A histidine, in the arginine-histidine-glycine motif typical of this enzyme family, marks the site studied here on a bacterial phosphoglycerate mutase/fructose-2,6-bisphosphatase. All structures and binding effects below are computed, and none has been measured.

Target: MVLLIRHGQTPTTGQVLPGQTPGLHLSDKGEEQAREVAQRLAEVPITAVYSSPMERAQETAAPTVSAHGLELTVEPGLIECDFGEWTGRKLTELNALEEWKAVQKTPSTFRFPGGESFVEMQDRMVEAIGNIAQQHPGEIVAAFSHADTIKAAVAHFVGTPLDSFQRIFIDTASISAVEFTGKSSGVSSHMLLTNSRTGSLGYLRDKLPKAPQP

Starting 64-residue minibinder: SNEEIVEYLAEEFGATETYEFSEFYYVLSNDEGSLLVIFEGNRIELYPGTEEEVLSIVNERLFN

The predicted pose of the binder on its target:
């Protein structure tokens, strides 16, 4: 099982698109959200923690890492979408571009100039989650990432077209869960939880398979 | 429809600009300020503020 956690709130970037710009840290609210995530996960038997390389994702993971006595593994495949030349531009300026319609209506056809396509971003996120799951059979692990990456992953695992991925809401510090089952070439996956913001997650223990007997 | 609701709100707000960031996220602006309109299930969330304040919410929710 892989838990997908969106990083906590950051200070305002105002009206500019932040993307992969370094140096964006958690706000006071974001730090509180990170501690709340750790509290919600305290009774969940997490065996590994992975994060996007971005500071805000690693900072969100830190209280969970500390509470479980684990080490944080940085996974490049969990990084925010590369918005390329659109990074740091004003949202109202970008909204006026004809290409904005493709971003909203047909993201599967769009590549950010000098950056990623939405297809490439989805494929790398799904691959990273799949590789993490393969390394942790029968375990629960946490992966900290961003809004678009988690939305794209959820769309893939439920079989929703990428062109509809913006219909999936992923709030700051929310928790989504994907379960992987099967021991043959027919590994299957299903979403147990999406955009969970409150409440105990201790029941996720009941989804773990029995330990294999030698 | 979400578009019909946005048209109504734009008239009530006196909007001179309407930005559609997604089918669920709209910003209505005039010379005095802005209104962020979010469609979430059966709810409509409304956040008045400066254009910068409401775009910061859009950024945090959609693009970060």

The binder's C-terminus lies beside target R6 and H7, while its first strand meets target L91, N95 and W100. Each variant is compared with the reference, the best design so far.

## Variant 1: two tyrosines

N59Y with F63Y gives a poorer predicted binder, with no reliable pose. In the reference, binder N59 hydrogen-bonds to target T13 and the V16 backbone, and binder F63 rests against L17, L91 and W100. Tyrosine may be too bulky for the first site or too polar for the second.

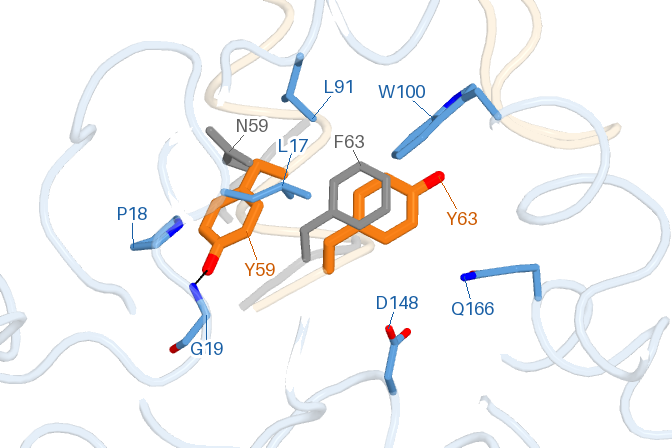
N59Y and F63Y near target L17, L91 and W100, with old side chains gray, new ones orange and target residues blue. These views use one predicted model apiece and draw its polar contacts as dashes; the description keeps to bonds found in a majority of the models.

## Variant 2: positions 56, 61 and 63

S56T, R61K and F63E also yield a poorer predicted binder that cannot be placed confidently. The first two replacements are conservative. The likeliest culprit is F63E, which puts a charge where a ring met hydrophobic target residues.

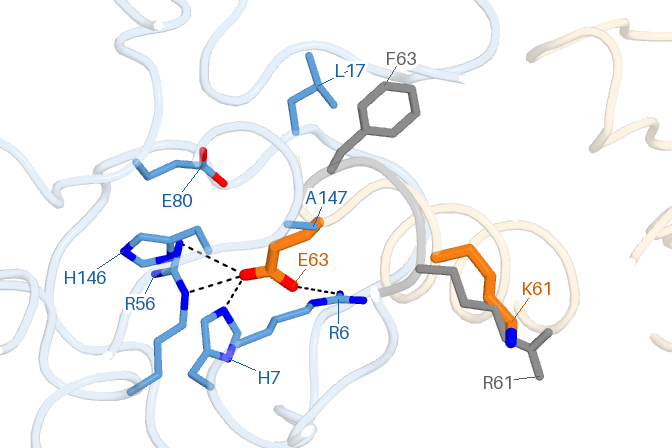
F63E and R61K, with target R6, H7, L17 and R56.

## Variant 3: positions 56, 60 and 63

With S56D, E60N and F63L, the design is a better predicted binder. Binder D56 keeps serine's hydrogen bond to target T12 and adds one to Q15. N60 trades a hydrogen bond with target Q9 for one with the T10 backbone, and L63 retains phenylalanine's hydrophobic partners, although binder N64 stops packing against H7. The new polar contacts may explain the gain, but no replacement is isolated. This becomes the reference.

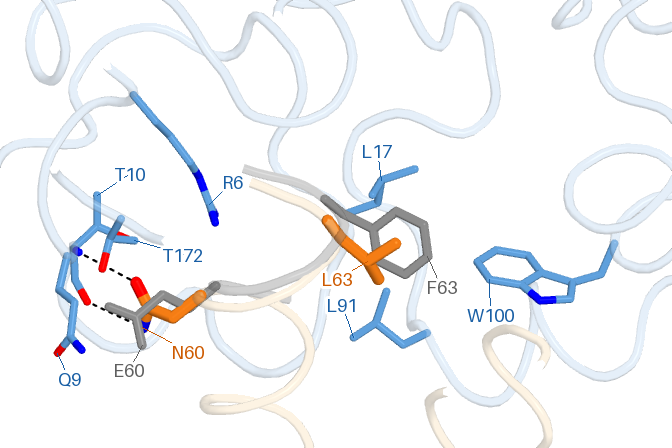
F63L and E60N, with target Q9, T10, L17, L91 and W100.

## Variant 4: positions 40, 56 and 62

E40Q, D56L and L62H make a far poorer predicted binder. Binder Q40 removes a negative charge near target D171, and H62 gains hydrogen bonds to K151. However, L56 cannot hydrogen-bond to T12 or Q15, and binder L63 and N64 lose packing against L17 and R56, respectively. These losses plausibly outweigh the gains.

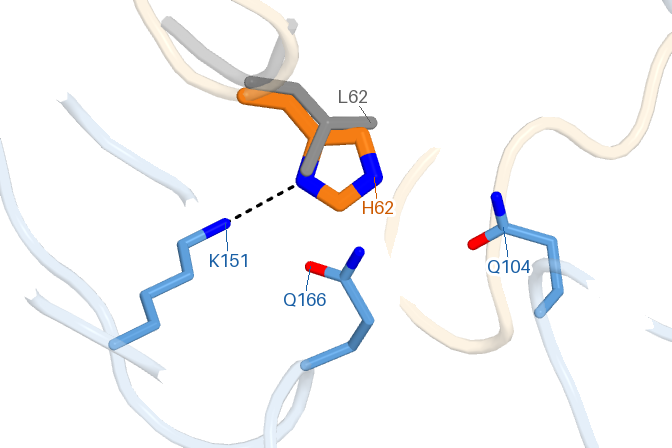
L62H, with target Q104, K151 and Q166.

## Variant 5: positions 43 and 51

R43S plus E51R is a far poorer predicted binder, lacking a dependable pose. Binder R43 has no persistent target contact and E51 only grazes target T92, so the contacts do not explain the result.

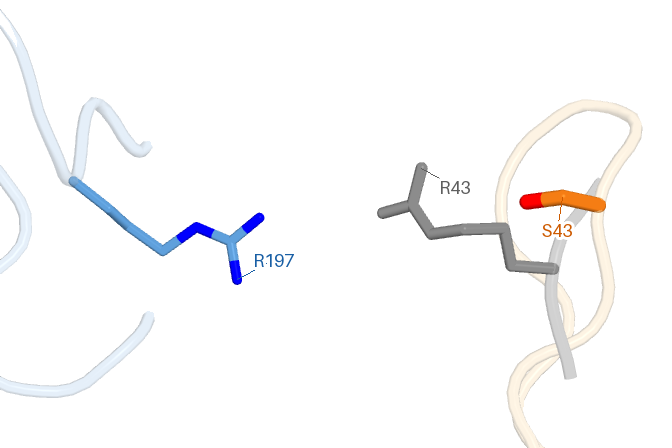
R43S, with target R197.

## Variant 6: positions 22 and 43

S22E and R43Q likewise produce a far poorer predicted binder with an uncertain pose. Binder S22 only brushes target Q104, where glutamate might not fit. Since this variant and the previous one both remove R43, that arginine may support the binder's fold.

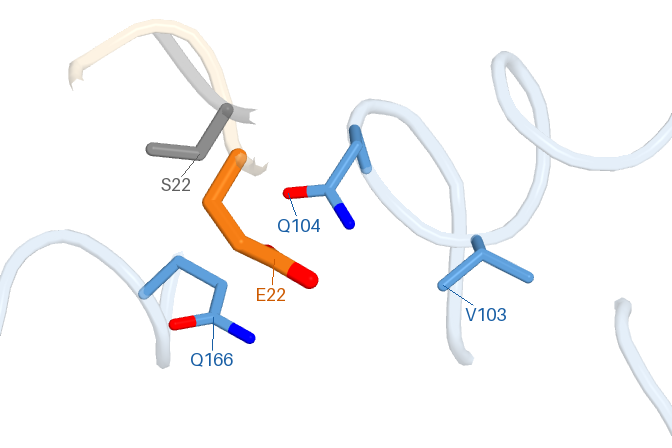
S22E, laid onto the earlier design's pose, with target V103, Q104 and Q166.

## Variant 7: two charged residues

Combining E40R and R61A gives a better predicted binder. Binder R40 still packs against target F169 and replaces glutamate's repulsion from D171 with a salt bridge, despite lying near the positive R197. Binder A61 keeps the bond to target R6, which needs only its backbone. Elsewhere, binder N64 regains packing on H7 and L55 loses it on L91. The salt bridge is a plausible source of the gain, and both replacements enter the reference.

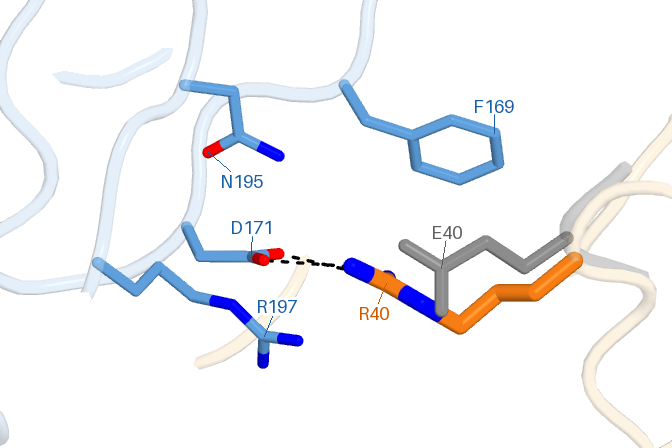
E40R, with target F169, D171, N195 and R197.

## Variant 8: positions 48 and 64

The variant carrying P48K and N64Q is a better predicted binder. Binder position 48 has no lasting target contact before or after. The longer Q64 gives up target R56 but still engages R6, H7, T10 and P18, and adds a backbone-to-backbone hydrogen bond with A147. The terminus may be better seated, though K48 could help indirectly. Both replacements are carried forward.

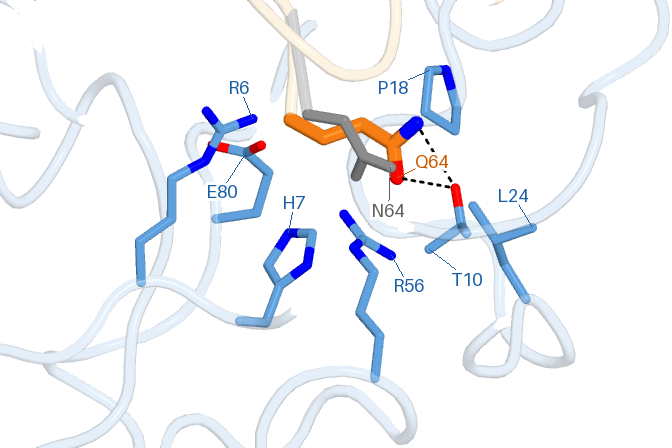
N64Q, with target R6, H7, T10, P18 and R56.

## Variant 9: positions 5, 20 and 52

I5E, E20P and E52K result in a poorer predicted binder. Binder position 5 stays clear of the target, P20 keeps the backbone bond to target N95 and adds one to W100, and K52 packs against Q15 as glutamate does. Binder L63 loses contact with W100, which may contribute.

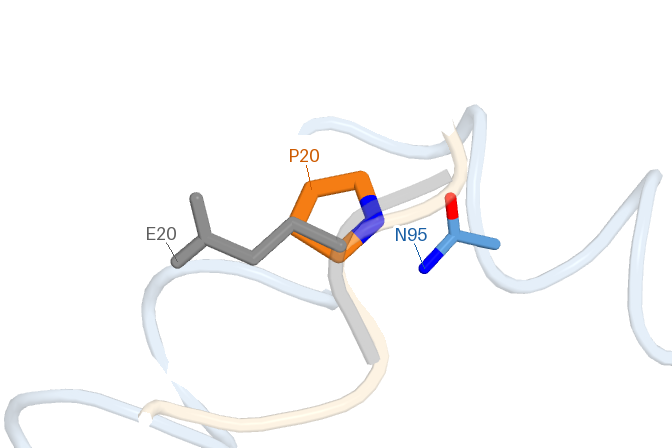
E20P, with target N95.

## Variant 10: positions 20 and 29

A poorer predicted binder also follows from E20P with S29A. The backbone bond to target N95 survives, and binder position 29 has no steady partner either way. The contacts offer no explanation, but proline, lacking an amide hydrogen, may disturb the binder's strand.

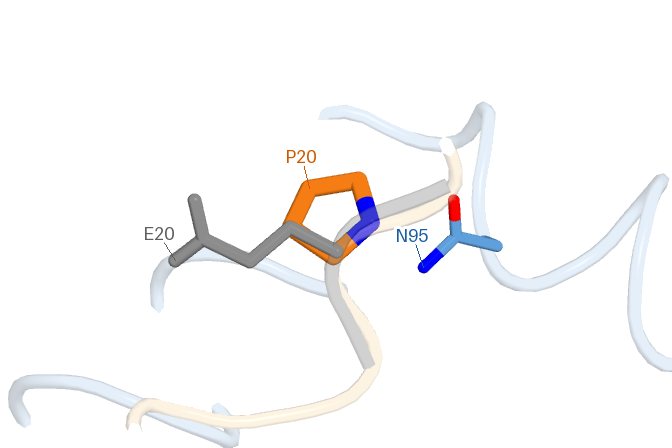
E20P, with target N95.

## Variant 11: three charge changes

E23K, R40N and E52K give a far poorer predicted binder. Two salt bridges disappear, from binder position 23 to target R167 and from position 40 to D171. Packing on F169 and Q15 remains, which points to lost charge pairing as the cause.

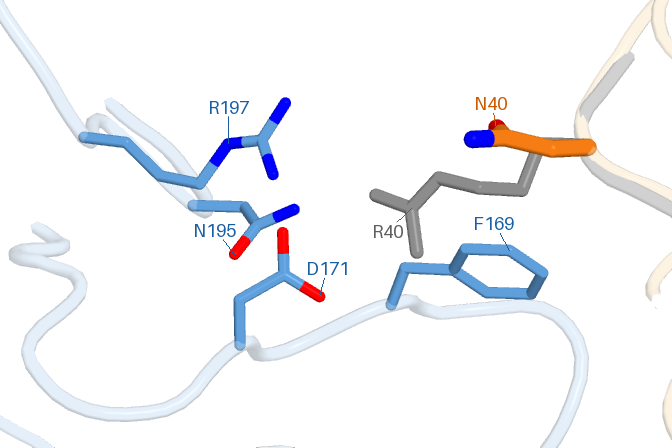
R40N, with target F169, D171, N195 and R197.

## Variant 12: positions 52, 62 and 63

With E52K, L62Y and L63V, the design is a far poorer predicted binder. Binder K52 still meets target Q15, and Y62 adds hydrogen bonds to Q104 and Q166. But the shorter V63 no longer reaches W100, and binder Q64 exchanges its backbone bond to R6 for a hydrogen bond to R56. The changed side chains may unseat the terminus.

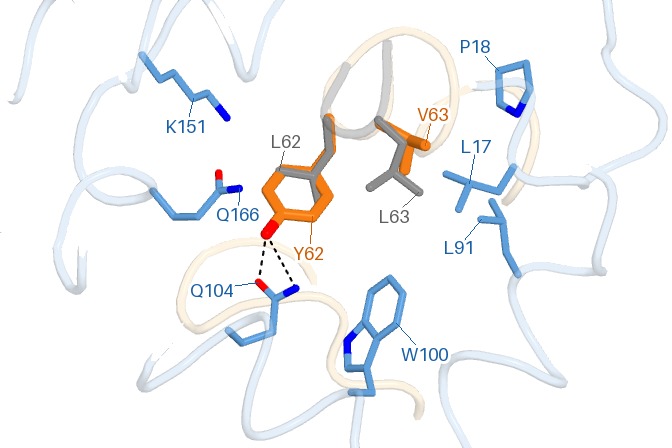
L63V and L62Y, with target L17, L91, W100, Q104 and Q166.

## Variant 13: positions 20 and 52

E20P and E52K together make a poorer predicted binder. Contacts with target N95 and Q15 persist and a backbone bond to W100 appears, so the cause is unclear. Evidently, variant 9's I5E is not required for a decline.

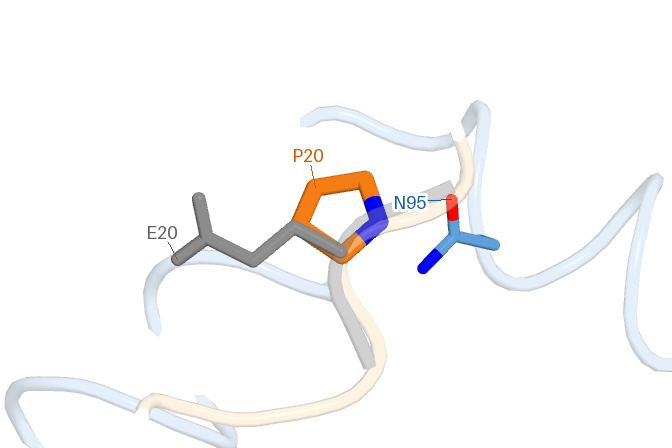
E20P, with target N95.

## Variant 14: positions 19, 40 and 56

Y19Q, R40I and D56N yield a far poorer predicted binder without a trustworthy pose. They remove the ring lying against target T92 and N95, the charge paired with D171, and the carboxylate bonded to T12 and Q15. Any of these could matter.

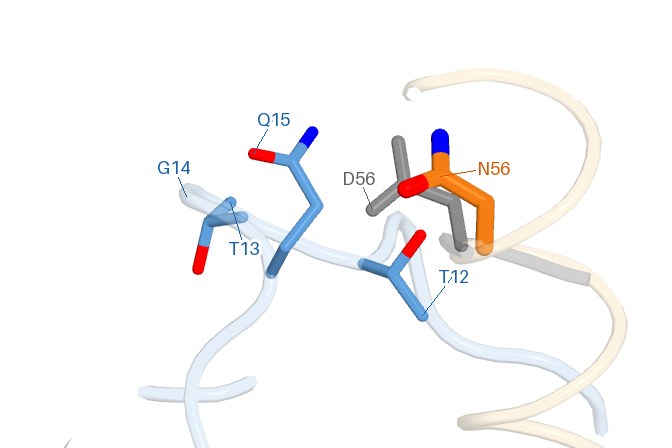
D56N, with target T12, T13 and Q15.

## Variant 15: positions 36 and 52

L36A with E52K is a poorer predicted binder. Binder position 36 makes no steady target contact and K52 still touches target Q15, leaving the result unexplained by contacts. Alanine may weaken the binder's core. E52K, never tested alone, accompanies a decline wherever it appears.

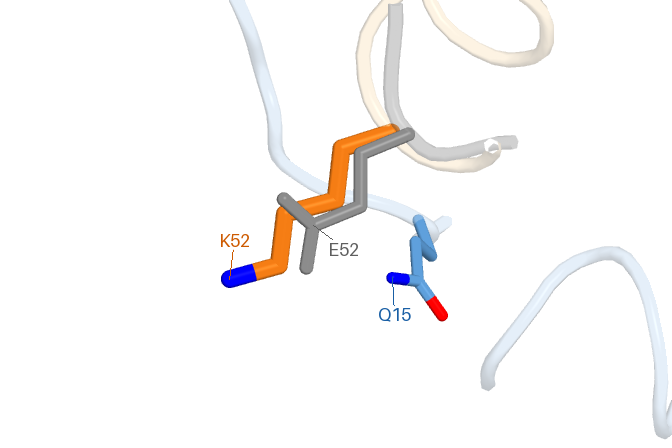
E52K, with target Q15.

## What the target favors

The best design is variant 8, which carries E40R, P48K, S56D, E60N, R61A, F63L and N64Q. It is a far better predicted binder than the start, with a confidently modelled interface.

Final sequence: SNEEIVEYLAEEFGATETYEFSEFYYVLSNDEGSLLVIFRGNRIELYKGTEEEVLDIVNNALLQ

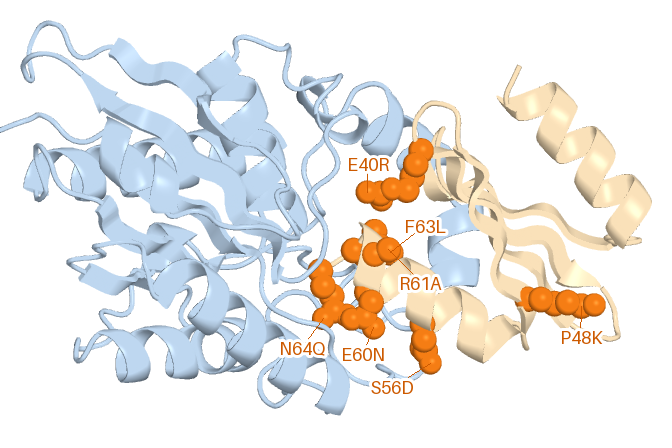
The final complex, with target pale blue, binder pale orange and side chains that differ from the start as orange spheres.

The predictions favor a binder whose C-terminus carries much of the interface: D56, N59 and N60 hydrogen-bond to the target loop from T10 to V16, and Q64 nestles against H7. Position 63 suits a hydrophobic side chain, such as leucine, long enough to span target L17, L91 and W100. Binder Y19, F21 and F24 supply aromatic packing, while an acid at position 23 and a base at 40 complement target R167 and D171.

The predictions disfavor losing those salt bridges or the aspartate at 56, and putting a polar or shorter side chain at 63. Rings at 62, proline at 20, lysine at 52 and removal of R43 also appear only in poorer predicted binders, though always alongside other replacements.